# Side-chain swaps in a minibinder for a *Hahella* protein

The target was a putative gamma-glutamylcyclotransferase from *Hahella*, possibly just one domain of it.

Target sequence: MFSAADSTIVIRTCALSTPLFCYGTLRHPHVMQRLLGWTPEASAARLPGYRCLQVVGKAYPGLWRDRNADCTGYLYHGLTQHDITRLDHYEGDDYVRRYCMVRTPGGGRLIAWVYLYRRPEKLTTRIWRYETFLRDSLVNYLGEL

Starting minibinder, 68 residues: MIEINSKNMTPKQRRLVRKALRVMLRALKNSDVDYFEIRIRKDGSYTFRYSGNAEELKRLIREALRER

A model of the two together, with the target as the first chain:
């Protein structure tokens, strides 16, 4: 049953643009629709080494580096440079977009853009939960976009 | 887009992968390379596969992966 460990690591480029990994409010298709004017195709992914935490007084989360954690989210493919510029503007000065390695359900890995939070002093110790955002915050959040 | 197969890496492979990725990510801005692949073995040997003109990218990666 066990296969021999494949000993060769392969890094390669492909024609597809670099996707965006979203772990917070951008996971919601209506948020993306409001920001971009369309809803990108999404797929499941995980970001190892980060914990998704509540930001003091905000509906949106920030990532905290934690080598023992993984962050669940979505990959969005097909974003144009114009789309990325809009998202950079929306995220503002408290986030920075960086390359990170994400994992897909099929066991592969790819490099994706991730918005990392730049104000660790504003993170709480509480996990940010997407389901809680959907239940308690989404309608008001969409109204303010 | 840059993909990496899912595998256990030796510490040596992890170091080499990190260095190669840094070069590749920087080179995407101005590369004439249509397709580029590096294969890194457990012993630290590596080979390239590519289409287009990859000579500068290969040079930068070889320099970055040189152990001293």

The site centred on the target's strand from Ile9 to Cys14 and a second stretch around Arg109 to Ile111. The binder's first two strands hydrogen-bonded to these segments, and its first helix lay against their side chains. All structures and binding effects here were predicted, not measured.

## Glutamine for Met1, isoleucine for Val17

Binder Met1 lay against target Cys14, Leu16 and Pro19, while helix residue Val17 touched target Ile9 and Ile11. With glutamine and isoleucine in their places, the variant scored below the starting design. No reliable pose emerged, and neither swap could be singled out.

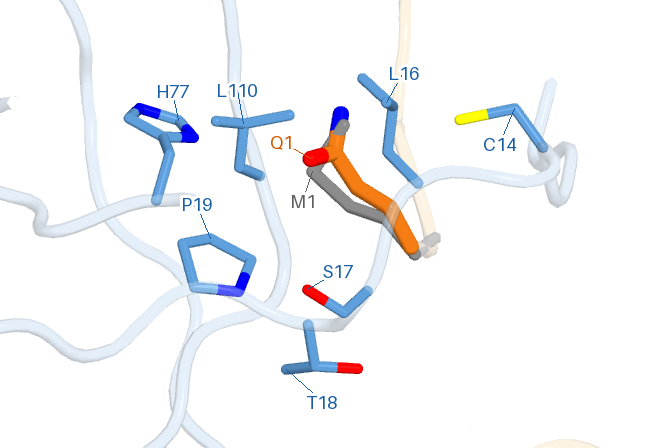
Glutamine in place of Met1 near Cys14, Leu16 and Pro19, with the old side chain gray, the new one orange and target residues blue. Here and below, any dashes link polar atoms that lie close in one sampled model; some don't hold up in repeat predictions, and the text doesn't count them.

## Leucine for Glu3

Glu3, in the binder's first strand, held target Arg12 through backbone hydrogen bonding. Leucine in its place was predicted to boost binding, and this variant became the running best. Leu3 kept the backbone link and added packing against target Arg12, Cys14 and Leu110, probably by covering their nonpolar portions.

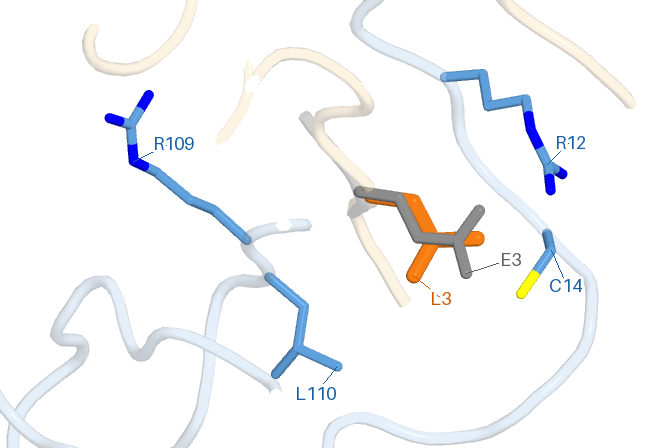
Leucine in place of Glu3 beside target Arg12, Cys14 and Leu110.

## Alanine for Lys7, arginine for Met9, proline for Lys42

In the binder's loops, Lys7 grazed target Gly106 and Arg109, Met9 rested on target Ile9, and Lys42 brushed target Ser7. With alanine, arginine and proline there, respectively, computed binding went up sharply, and all three were carried forward.

Ala7 and Pro42 settled against target Ser7, and the backbones of Ala7 and binder Asn5 hydrogen-bonded to target Arg109. Arg9 still touched Ile9, despite like charges nearby on target Arg103 and Arg109. Better-seated loops may explain the gain, but no single swap could be credited.

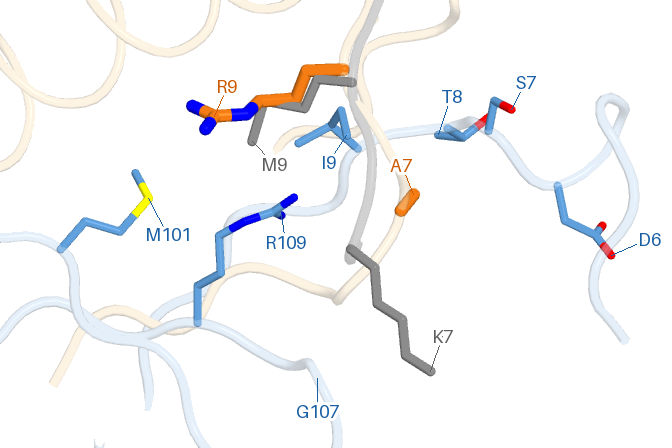
Alanine in place of Lys7 and arginine in place of Met9 near target Ser7, Ile9 and Arg109.

## Alanine for Glu37

Glu37, in the binder's second strand, lay across target Val10 and Arg12. Alanine in its place ranked far lower than the running best. It reached Arg12 but not Val10, suggesting that length mattered. Elsewhere, binder Ala7 lost its bond to target Arg109 and binder Leu21 left target Ile11.

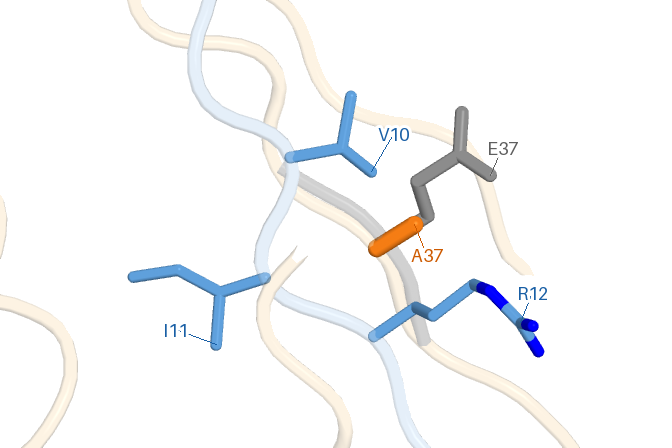
Alanine in place of Glu37 beside target Val10 and Arg12.

## Threonine for Val17, serine for Glu37

This variant put threonine in place of Val17, against target Ile9 and Ile11, and serine in place of Glu37, over target Val10 and Arg12. It badly underperformed in silico. Thr17 kept both contacts, but Ser37 missed Val10, and binder Asn5 lost part of its hold on that strand. The shortened position 37 was again a suspect, although a hydroxyl beside isoleucines could also have hurt.

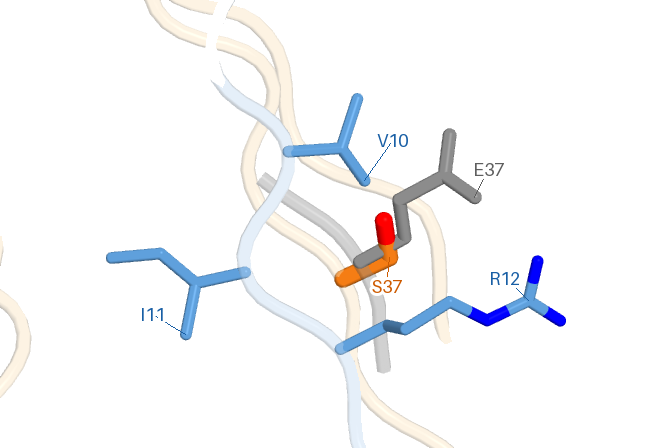
Serine in place of Glu37 beside target Val10 and Arg12.

## Methionine for Val17, phenylalanine for Leu25

Along the binder's helix, methionine replaced Val17, on target Ile9 and Ile11, and phenylalanine replaced Leu25, on target Tyr99. The pair was predicted to diminish binding greatly. Both kept their partners, with Met17 also reaching target Met101 and Phe25 target Ile111. The contacts did not explain the drop, though extra bulk may have strained the fit.

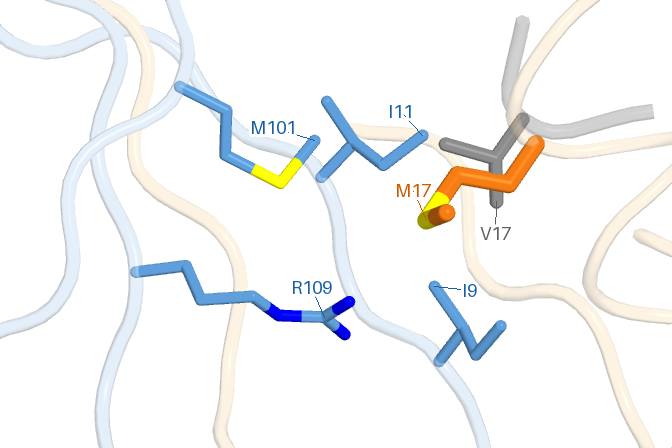
Methionine in place of Val17 near target Ile9, Ile11 and Met101.

## Phenylalanine for Leu21

Leu21, in the same helix, bridged target Ile11 and Ile111. Phenylalanine in its place scored far below the running best. The ring touched only Ile111, and binder Ile4 lost its packing on target Arg109 and Ile111. Despite new contacts from binder Met1 and Ser6, the rigid ring seemed to disrupt this hydrophobic cluster.

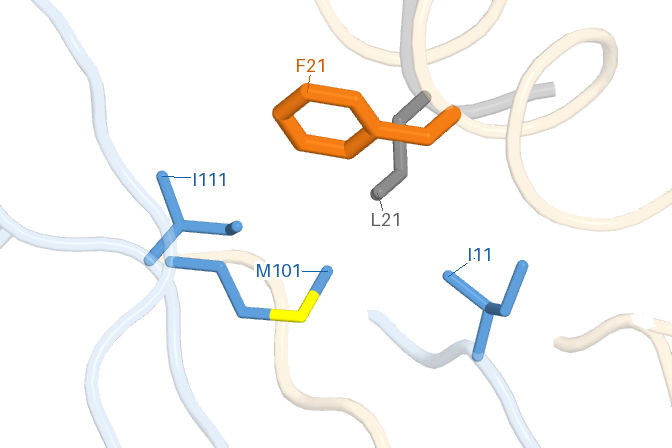
Phenylalanine in place of Leu21 near target Ile11 and Ile111.

## Valine for Ile4, tyrosine for Leu25

Binder Ile4 nestled among target Ile11, Arg109, Leu110 and Ile111, while Leu25 met target Tyr99. With valine in place of Ile4 and tyrosine in place of Leu25, computed binding went down steeply. The complex could not be modelled with confidence. Valine may have underfilled its space, or tyrosine crowded the helix face.

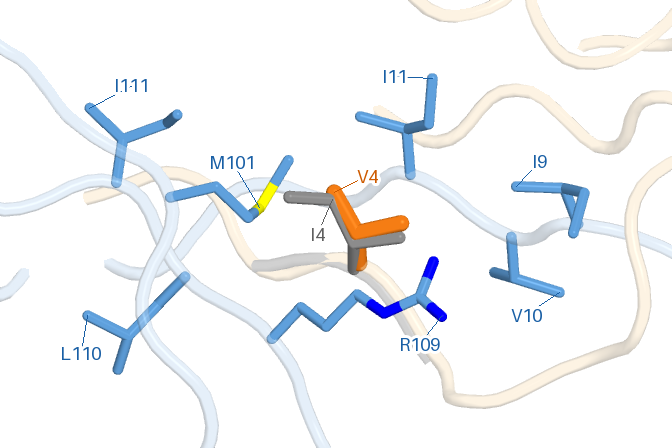
Valine in place of Ile4 among target Ile11, Arg109, Leu110 and Ile111.

## Histidine for Leu3, valine for Ser6

Histidine replaced binder Leu3, which leaned on target Arg12 and Leu110, and valine replaced Ser6, a loop residue touching target Gly107. The variant ranked much lower. His3 kept its backbone bonding but no longer packed against Arg12, and Val6 only skimmed Gly107. Binder Asn5 and Ala7 lost their bonds to target Arg109, so either swap may have unsettled the loop.

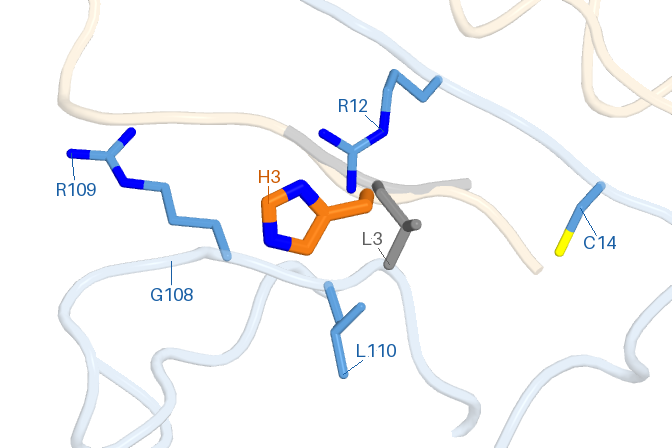
Histidine in place of Leu3 near target Arg12 and Leu110.

## Glutamine for Ile4, aspartate for Leu21, lysine for Arg41

Binder Ile4 and Leu21 both contacted target Ile11 and Ile111, whereas Arg41 hardly reached target Thr8. Glutamine, aspartate and lysine in their respective places were predicted to diminish binding severely. There was no dependable pose to inspect, but burying polar or charged groups among isoleucines was a plausible cost.

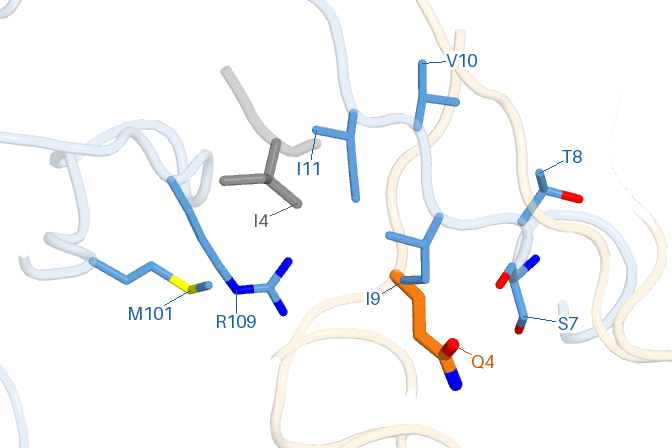
Glutamine in place of Ile4 near target Ile11 and Arg109, with the variant laid onto the earlier design's pose.

## Aspartate for Thr47, alanine for Glu63

Neither Thr47, in the binder's third strand, nor Glu63, in its second helix, had steady contact with the target. With aspartate and alanine in their places, the variant outperformed the running best in silico and replaced it. Both positions stayed off the interface, although binder Arg41 now rested on target Thr8. Any benefit was presumably indirect, perhaps through the binder's fold.

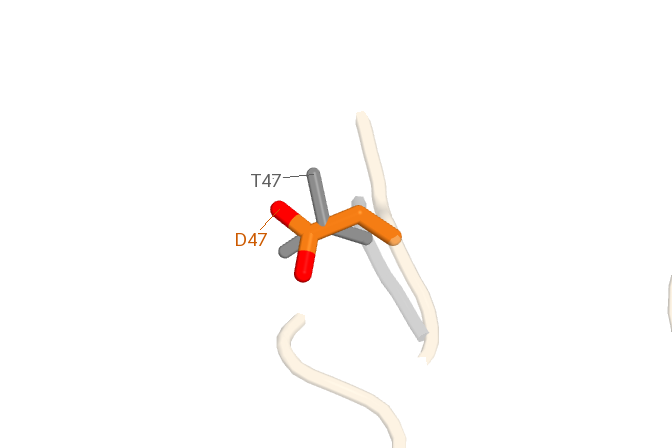
Aspartate in place of Thr47, with no target residue close enough to be drawn.

## Glutamate for Met1

Binder Met1 hydrogen-bonded through its backbone to target Cys14 and Leu16 and lay against both, as well as Pro19. Glutamate in its place scored far below the running best. Those contacts survived, but binder Ile4 lost its packing on target Leu110 and Ile111. A charge probably suited this nonpolar patch poorly, consistent with the earlier glutamine-containing variant.

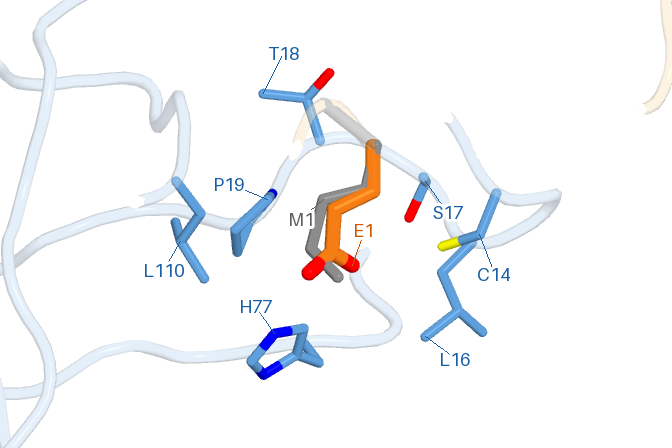
Glutamate in place of Met1 beside target Cys14, Leu16 and Pro19.

## Proline for Asn5

Binder Asn5 hydrogen-bonded to target Thr8, Val10 and Arg109 and touched Ile9. With proline in its place, computed binding fell a long way, and no trustworthy pose remained. Proline has neither a backbone NH nor a side-chain amide, so it probably could not sustain that network.

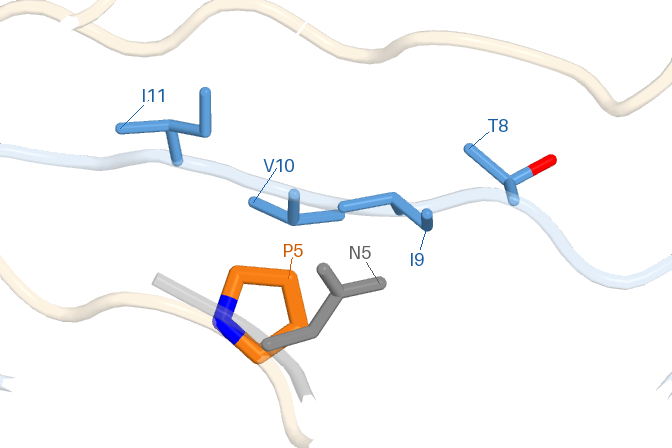
Proline in place of Asn5 near target Thr8, Ile9 and Val10.

## Alanine for Gln13

Gln13, in the binder's first helix, hydrogen-bonded to the backbone of target Ser7 and lay against Ile9. Alanine in its place ranked lower. The bond vanished and Ile9 was almost out of reach, which likely accounted for the decline. Binder Arg41 also left target Thr8, while binder Arg9 gained contact with target Arg109.

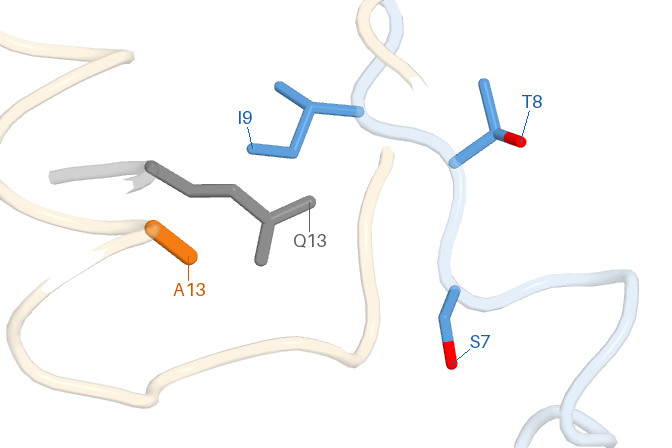
Alanine in place of Gln13 near target Ser7 and Ile9.

## Glutamate for Lys29, threonine for Phe36, tyrosine for Arg39

Binder Lys29 grazed target Tyr99, Phe36 hydrogen-bonded through its backbone to target Thr13, and Arg39 lay on target Val10. Swapping in glutamate, threonine and tyrosine, respectively, gave a variant that underperformed heavily in silico. Its placement was uncertain, leaving the cause unresolved.

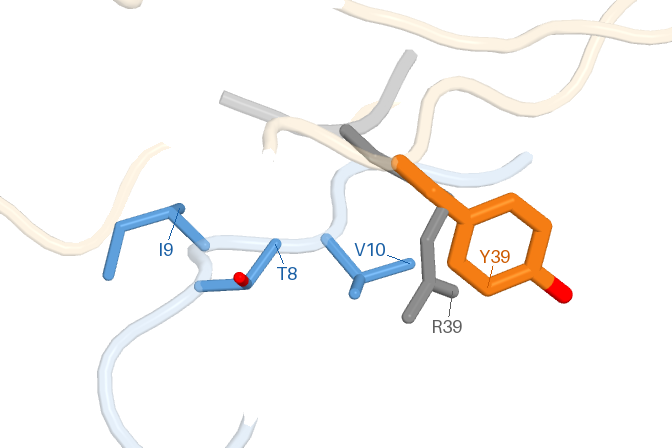
Tyrosine in place of Arg39 near target Thr8 and Val10, with the variant laid onto the earlier design's pose.

## Leucine for Ile4, aspartate for Ser6

Leucine replaced binder Ile4, now surrounded by target Ile11, Met101 and Arg109 to Ile111, and aspartate replaced Ser6, beside target Gly107. Computed binding went down markedly. Both new residues only brushed target Arg109, and binder Ala7 lost its hold on target Ser7 and Arg109. Altered branching at position 4 or the new charge may have dislodged this segment.

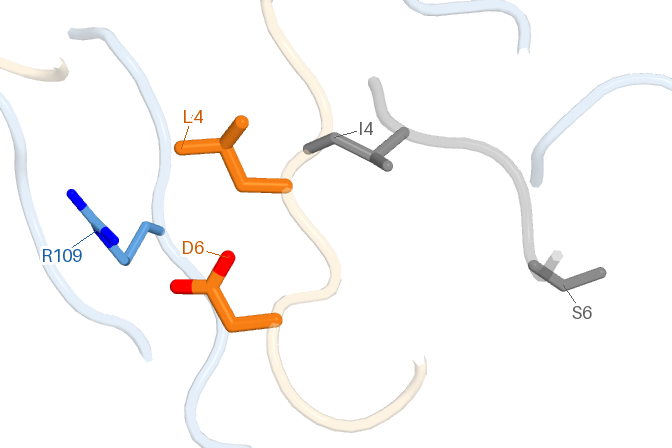
Leucine in place of Ile4 and aspartate in place of Ser6 near target Arg109, with the old binder laid onto the new pose.

## What this target wants from a binder

The best design overall carried Leu3, Ala7, Arg9, Pro42, Asp47 and Ala63. It ranked far higher than the start, with a confidently predicted interface.

Final sequence: MILINSANRTPKQRRLVRKALRVMLRALKNSDVDYFEIRIRPDGSYDFRYSGNAEELKRLIRAALRER

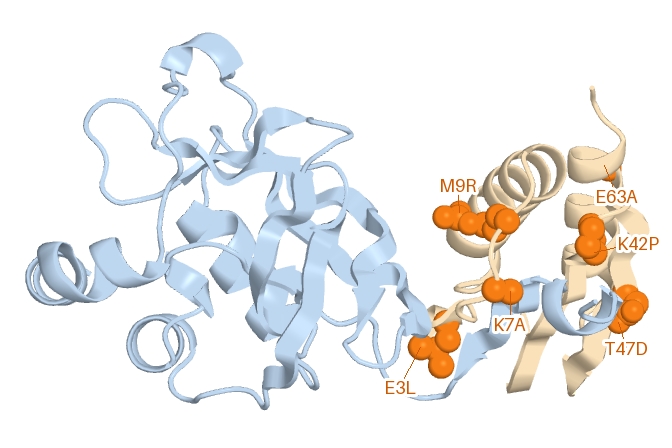
The final complex, with the target pale blue, the binder pale orange and side chains that differ from the start as orange spheres.

The predictions favored backbone pairing through binder residues 1 to 5 and 36 to 40, backed by well-fitted nonpolar side chains: Met1 near target Leu16 and Pro19, Leu3 beside target Leu110, and Ile4, Val17 and Leu21 around target Ile11. They also favored hydrogen bonding from binder Asn5 and Gln13, and a long side chain like Glu37 spanning target Val10 and Arg12. The binder's loop swaps at 7, 9 and 42 were supported only as a set, as were the remote ones at 47 and 63.

The changes to avoid, by these predictions, were glutamate at binder position 1, proline at 5, phenylalanine at 21 and shortening at 13 or 37. Every variant altering Ile4, Ser6, Val17 or Leu25 also ranked lower, though always with another swap present.